# Side-chain changes in a nanobody against replication factor A protein 3

A phenylalanine on a β-strand marks the site studied here on replication factor A protein 3 from Agaricomycetes. Aliphatic residues lie beside it, and the flanking loops carry acidic side chains and a histidine.

Target sequence: MSNGIEQEVTPRVNSALLSNFQGRTIRLACKLVKFNDNGSLTVSAADGGQVVVQLVGEHEPISDTYLEIVGKVMDPTTIQMRGCIGLGADLDMKLVNDTINLIHDERFYGRMFSY

Starting nanobody (VHH): EVQLVESGGGLVQPGGSLRLSCAASGRTSSTYLFAWYRQAPGKGRELVAGIIKGFFLKYADSVKGRFTISRDNAKNTLYLQMNSLRPEDTAVYYCAASTSGNLPYDDISPSDIDYWGQGTLVTVSS

A model of the two together, with the target as the first chain:
């Protein structure tokens, strides 16, 4: 674990971006869809894509329908949860998704942070 | 098998509080959902609050902010703290459990429940 010399980046992504971040820790805004028999969750990301979330260990109680999941990308449709934050009962997923896509748009990102 | 025994019901004035308890016994280790349902006269059973996979909490909109579900795993006891009670909260309250891990978040109906308690009556009246 870094002592602060290297800034840890946990980018916010949608389901379409997961394949670009395999093996990395990301943040996924999502809506809880169902609980699965194997103990995982199915969630719907900001772009509507479904993602399987593997649960590991104990977690604090969460009562929100919308979540931000911090997790390691295991494959293009699966993340392993490391943390979870409630985002409430209503979230504008279109706005969230548009923001994610803007942040990752290389036409804006490269020009803004070239220097 | 899982056995569920509720206690703590009674008569309470509007604005009052009650705490329901549900003692669970038997093979509870494979239980994915513990919940409270209630049934008012002439109505079907409705979900009040649930704990799924031990830490996902769900509340009916009508009780959110007033009721709190919790579980003491060491005692295998489920609780429902009911505050700011209203006459429309009058119902028989049932403890419920399901061994199914395949549960839709938006619609956990009575048909998803494998085990029911006998119920405890809560009456909110002046």

Every structure and every effect on binding described here was computed, and none was measured. Numbering is sequential along each chain and follows no antibody scheme.

In the starting model, binder residues I52, F56 and Y105 gathered around that phenylalanine, target F35. CDR2 made backbone hydrogen bonds with target I62, while CDR3 ran along the target from V33 to D37. Each step changed the best design so far, called the reference, and was compared with it.

## 1. S to G at position 100

S100, in the binder's CDR3, only grazed target D37. With glycine there, the design's predicted standing roughly matched that of the reference, which was retained.

G100 made no lasting contact, and the neighbouring binder backbone lost some hydrogen bonds to target N36 and D37. Neither the serine nor those particular bonds appeared to contribute much.

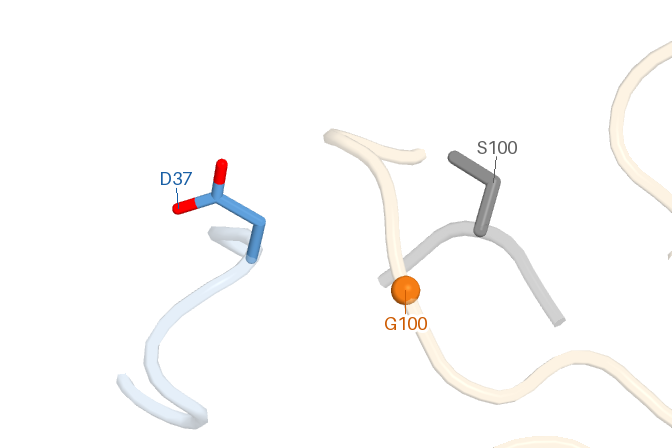
S to G at position 100 is shown near target D37, with the old side chain in gray, the new residue in orange and the target in blue. Here and below, any dashes link polar atoms that lie close in one sampled model; a bond that most other predictions lack is treated as absent in the text.

## 2. G to D at position 101

The backbone of binder G101 was hydrogen-bonded to target N36 and D37, where a strand gives way to a loop. The aspartate variant's predicted grip on the target was far looser than before, and the change was dropped.

The variant could not be placed reliably. A side chain may have crowded this close backbone approach, and its charge may also have repelled target D37.

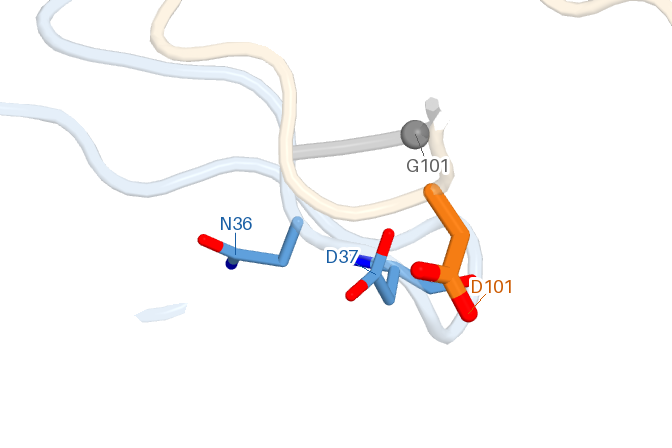
G to D at position 101 is laid onto the earlier design's pose, beside target N36 and D37.

## 3. F to L at position 55

Binder F55, in CDR2, lay against target H59 and E60 and shared a backbone hydrogen bond with I62. Assessed with leucine, the binder was predicted to perform like the reference, which stayed in place.

The leucine kept the backbone bond and touched target H59, P61 and I62, suggesting that an aromatic ring was dispensable here.

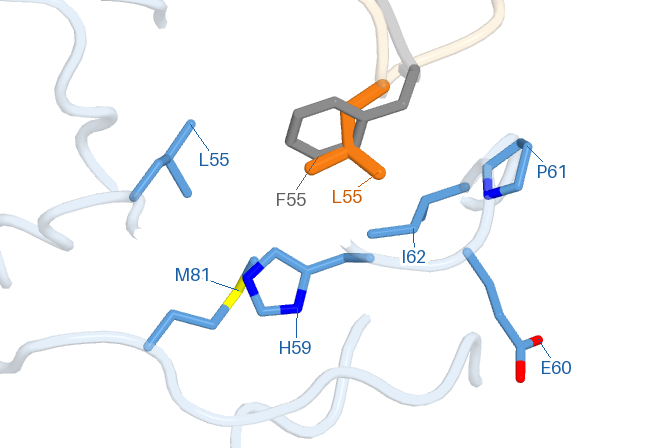
F to L at position 55 is shown with target H59, E60, P61 and I62.

## 4. G to S at position 101 and N to G at position 102

Both CDR3 residues bonded through their backbones to target D37, and G101 also to target N36. The computed outcome for engagement of the target was a large loss, and the pair was discarded.

No dependable binding geometry emerged. Shifting the glycine along by one residue apparently failed to preserve the loop's fit, although this step alone could not separate the two changes.

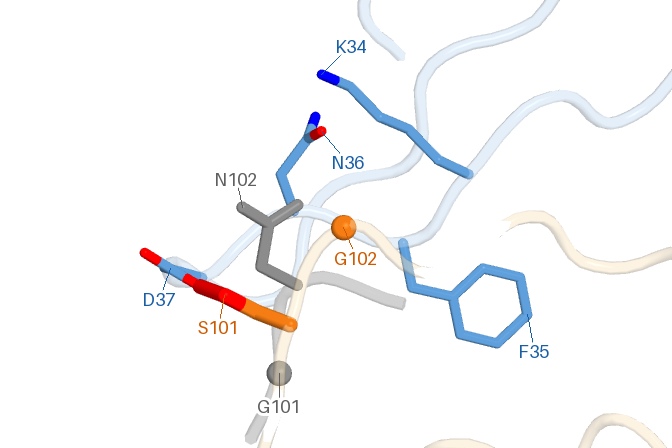
G to S at position 101 and N to G at position 102 are shown with target K34 through D37.

## 5. G to S at position 101

Serine alone now replaced the binder glycine that lay against target N36 and D37. This was predicted to be a far poorer binder than the reference and was set aside.

The complex was again uncertain. Serine by itself sufficed for a loss like that in step 4. Because it is small and neutral, the likely cause was lack of room or a backbone conformation that favors glycine, more than charge.

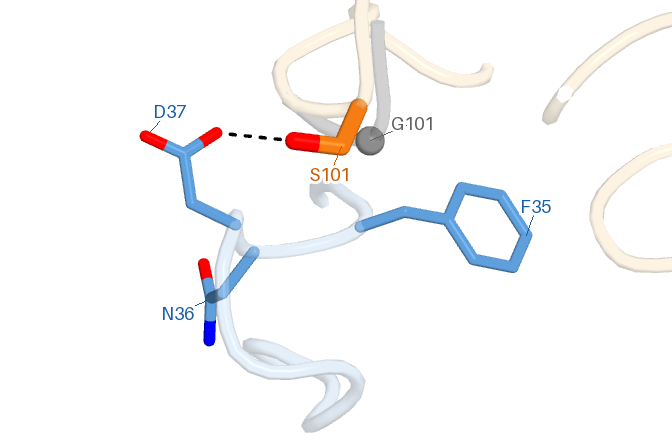
G to S at position 101 is shown with target F35, N36 and D37.

## 6. F to N at position 55

Asparagine replaced the binder ring that rested on target H59 and E60. In the predicted standing, this design outperformed the reference and took its place.

N55 hydrogen-bonded to the backbone of target H59, touched P61 and kept the backbone bond with I62. Binder G54 and F56 also gained contact with target H59. A short polar side chain probably suited the exposed backbone of this loop, offering a bond that phenylalanine and leucine side chains could not.

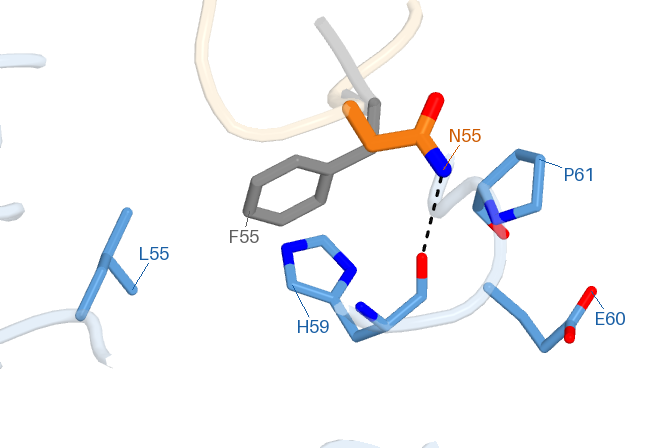
F to N at position 55 is shown with target L55, H59, E60 and P61.

## 7. G to V at position 54

Binder G54, in CDR2, made a backbone hydrogen bond to target H59. The valine variant's modelled grip was looser than before, so glycine stayed.

V54 kept that bond and added contact with target L55, so the contacts did not explain the loss. A β-branched residue may have strained the CDR2 loop.

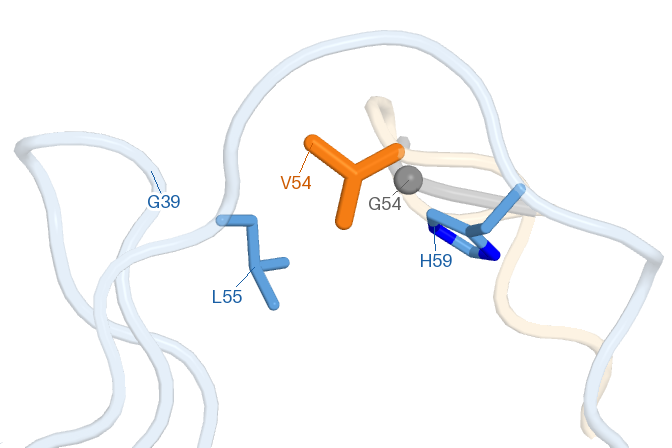
G to V at position 54 is shown with target G39, L55 and H59.

## 8. N to S at position 102 and Y to V at position 105

In the reference, binder N102 hydrogen-bonded to target K34 and D37. Binder Y105 covered target L32, F35 and T65 and paired its backbone with V33. Assessed with both changes, the binder was predicted to fall far below the reference, and neither was kept.

No reliable placement was found. Valine probably could not span the surface covered by the tyrosine ring, but the serine may also have contributed.

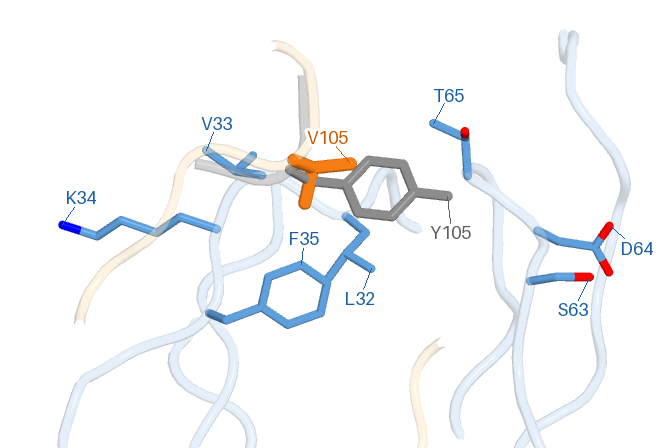
Y to V at position 105 is shown with target L32, V33, F35 and T65.

## 9. F to V at position 56 and L to H at position 57

Binder F56 reached into a largely hydrophobic patch formed by target L32, F35, L41, L55, H59 and I62. Its CDR2 neighbour L57 lay on target P61 and S63. The predicted outcome for engagement was a loss, and the reference stood.

V56 reached only target F35 and I62, while H57 lost target S63 but kept P61 and the backbone bond with I62. Binder Y105 gained contacts with target V33 and T65. Poorer filling of the patch was a plausible cause, although neither change was tried alone.

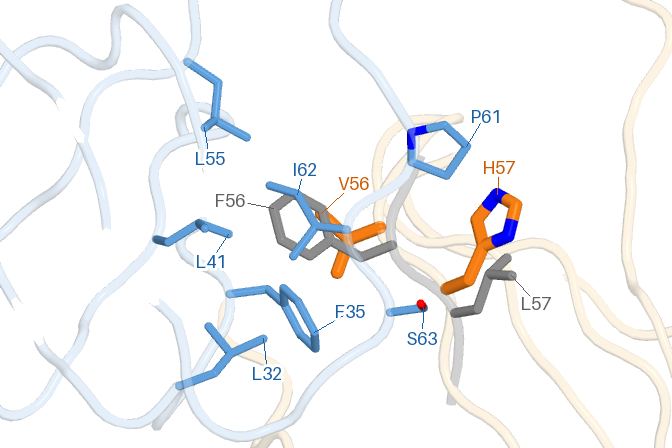
F to V at position 56 and L to H at position 57 are shown with target F35, L41, P61, I62 and S63.

## 10. G to F at position 101 and N to E at position 102

Binder G101 bonded to target N36 and D37, and binder N102 to target K34 and D37. The two changes were expected to make a much poorer binder than the reference and were rejected.

The model gave no trustworthy arrangement. Losing the glycine could have been enough, as in steps 2 and 5, which left the glutamate's effect unknown.

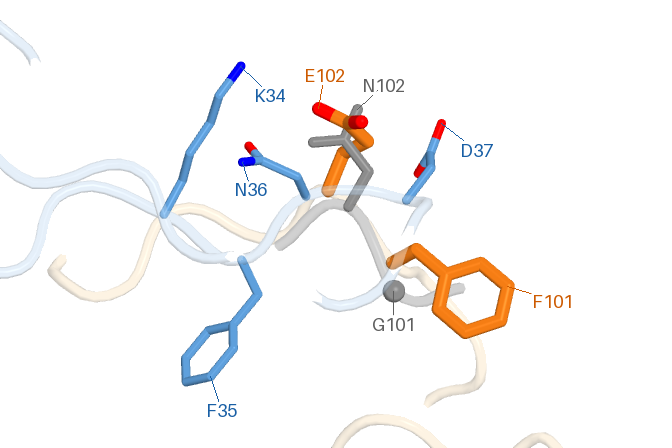
G to F at position 101 and N to E at position 102 are shown with target K34 through D37.

## 11. N to P at position 102

Binder N102 reached target K34 with its side chain and D37 with its backbone. With proline, the design stood below the reference in the prediction and was not carried forward.

P102 only brushed target K34 through D37. Hydrogen bonds from binder Y32 to target D37 and from binder G101 to target N36 disappeared, although Y32 gained contact with target F35. Proline has neither a backbone NH nor a polar side chain, which probably made it a poor partner for this stretch.

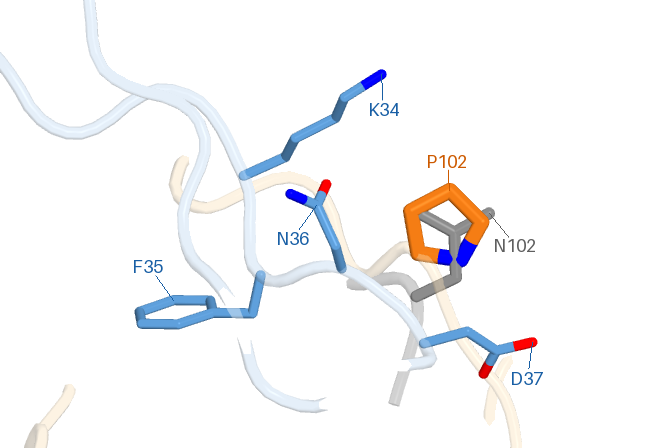
N to P at position 102 is shown with target K34, F35, N36 and D37.

## 12. N to I at position 55

Binder N55 bonded to the backbone of target H59 and touched P61. The isoleucine variant's computed grip was looser than before, and asparagine remained.

I55 leaned on target H59 and I62 without the side-chain hydrogen bond, and binder G54 and F56 lost their contacts with H59. New contacts by binder K53, G101 and Y105 apparently did not compensate, which supported the reading of step 6.

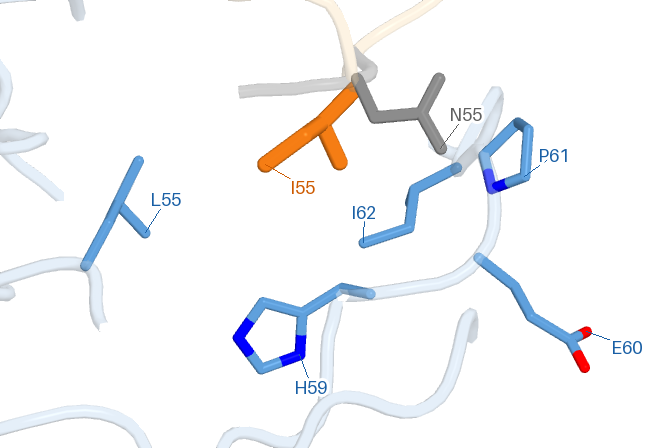
N to I at position 55 is shown with target H59, E60, P61 and I62.

## 13. I to T at position 52 and N to I at position 55

In CDR2, I52 sat against target F35, while N55 bonded to the target loop at H59. Assessed together, these changes left the binder far below the reference in predicted binding, and both were dropped.

The variant had no well-defined position on the target. Since the isoleucine change alone had cost less, the smaller, more polar threonine probably added to the loss by covering target F35 poorly.

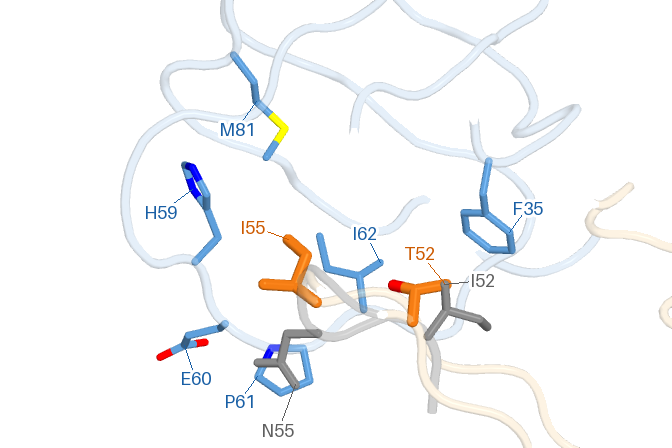
I to T at position 52 and N to I at position 55 are shown with target F35, H59, P61 and I62.

## 14. N to W at position 55 and G to H at position 101

Binder N55 engaged target H59, P61 and I62, and binder G101 engaged target N36 and D37. The modelled outcome for engagement was a large loss, leaving the reference unchanged.

Contacts could not be assigned with confidence. Every earlier replacement of G101 had fared similarly, so little could be inferred about the tryptophan.

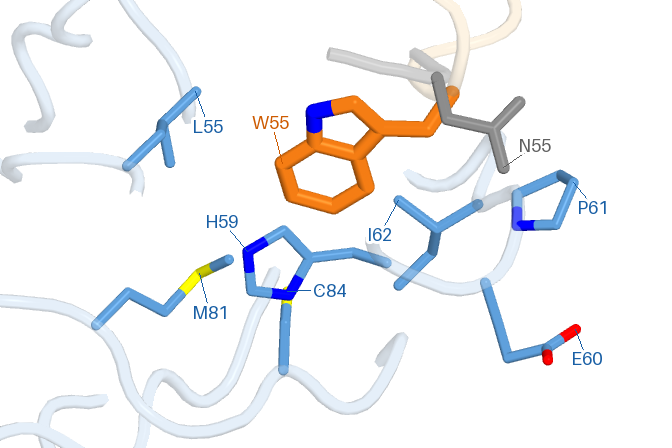
N to W at position 55 is shown with target H59, P61, I62, M81 and C84.

## 15. N to W at position 102

Tryptophan replaced the CDR3 asparagine that bonded to target K34 and D37. By the prediction, this was likely a far poorer binder than the reference, and it was discarded.

No convincing complex formed. The indole was probably too bulky for a place where the two backbones ran close together.

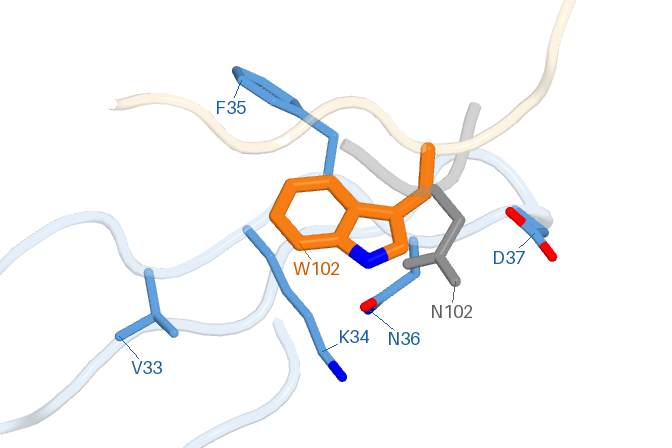
N to W at position 102 is shown with target V33 through D37.

## 16. I to F at position 52

Binder I52 made nonpolar contact with target F35. With phenylalanine, the design was predicted to outperform the reference and replaced it.

F52 still met target F35. Binder F56 exchanged target I62 for C84, and binder L57 settled against target I62. In CDR3, N102 gained a backbone bond with target F35, while backbone bonds from G101 to target N36 and from N102 to target D37 were lost. The larger aromatic side chain may have filled the space beside F35 more fully, consistent with the apparent cost of threonine.

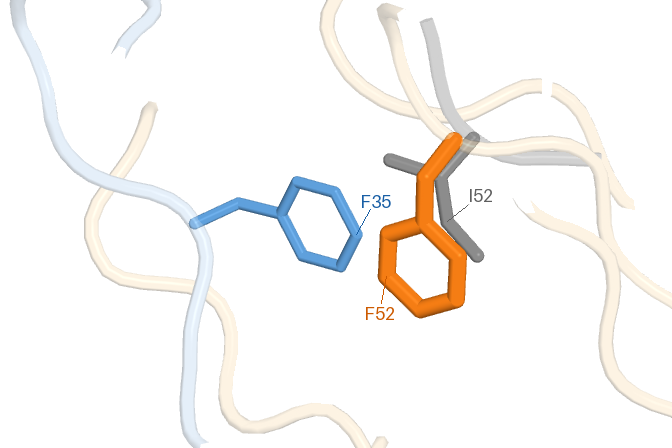
I to F at position 52 is shown with target F35.

## 17. Y to I at position 32 and N to D at position 102

Binder Y32, in CDR1, touched target D37 and bonded to its backbone. Binder N102 now hydrogen-bonded to target D37 and to the backbone of F35. The double variant's predicted grip was tighter than before, and it became the reference.

I32 joined the residues around target F35, and D102 kept the backbone bond while forming a salt bridge with target K34. Binder K53 also came against target G39. Nonpolar burial and charge pairing were both plausible contributors, and neither was isolated.

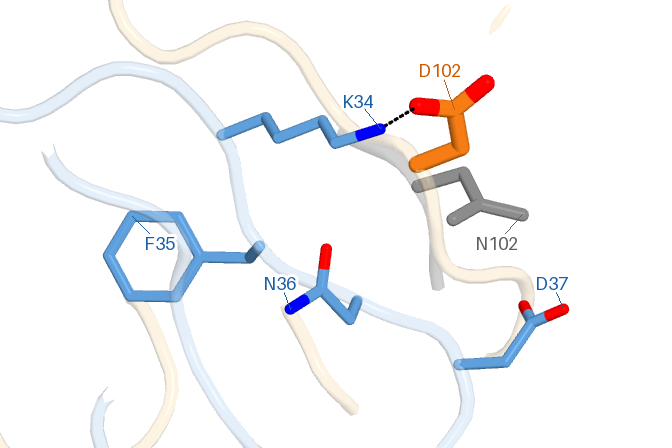
N to D at position 102 is shown with target K34, F35, N36 and D37.

## 18. S to R at position 100

Binder S100 still had only marginal contact with target D37. Assessed with arginine, the binder was predicted to perform like the reference, so serine was kept.

R100 also merely skimmed target D37 and formed no salt bridge. Together with step 1, this suggested that the side chain lay outside the working interface.

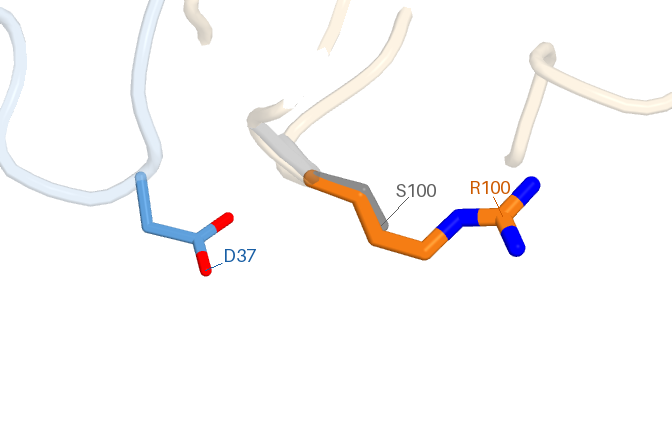
S to R at position 100 is shown with target D37.

## The final design and what the target favored

The best design was that of step 17: EVQLVESGGGLVQPGGSLRLSCAASGRTSSTILFAWYRQAPGKGRELVAGIFKGNFLKYADSVKGRFTISRDNAKNTLYLQMNSLRPEDTAVYYCAASTSGDLPYDDISPSDIDYWGQGTLVTVSS

It carried Y to I at position 32, I to F at position 52, F to N at position 55 and N to D at position 102. Its predicted binding was far better than that of the starting nanobody, and its interface was modelled with confidence.

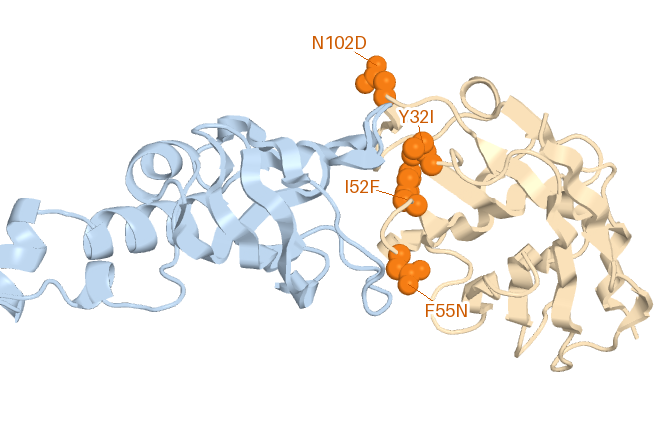
The whole final complex is shown with the target in pale blue, the binder in pale orange and the side chains that differ from the start as orange spheres.

The predictions favored a hydrophobic cluster around target F35, built from aromatic residues at binder positions 52 and 56 and joined by isoleucine at 32. Binder F56 extended to target L41, L55, L67, M81 and C84, while binder Y105 covered target L32 and T65. Smaller residues at binder positions 52, 56 and 105 were disfavored, although each was tried only alongside another change.

The favored design also paired backbones on both sides of this cluster: binder N55 and L57 with target I62, binder D102 and L103 with target F35, and binder Y105 with target V33. At position 55, the predictions preferred asparagine, which bonded to the backbone of target H59, over nonpolar residues. At 102 they favored a short polar side chain near target K34, with aspartate supported only jointly with I32.

Above all, the predictions favored keeping glycine at binder position 101. They also argued against valine at 54 and against proline or tryptophan at 102, whereas position 100 accepted both glycine and arginine with little predicted effect.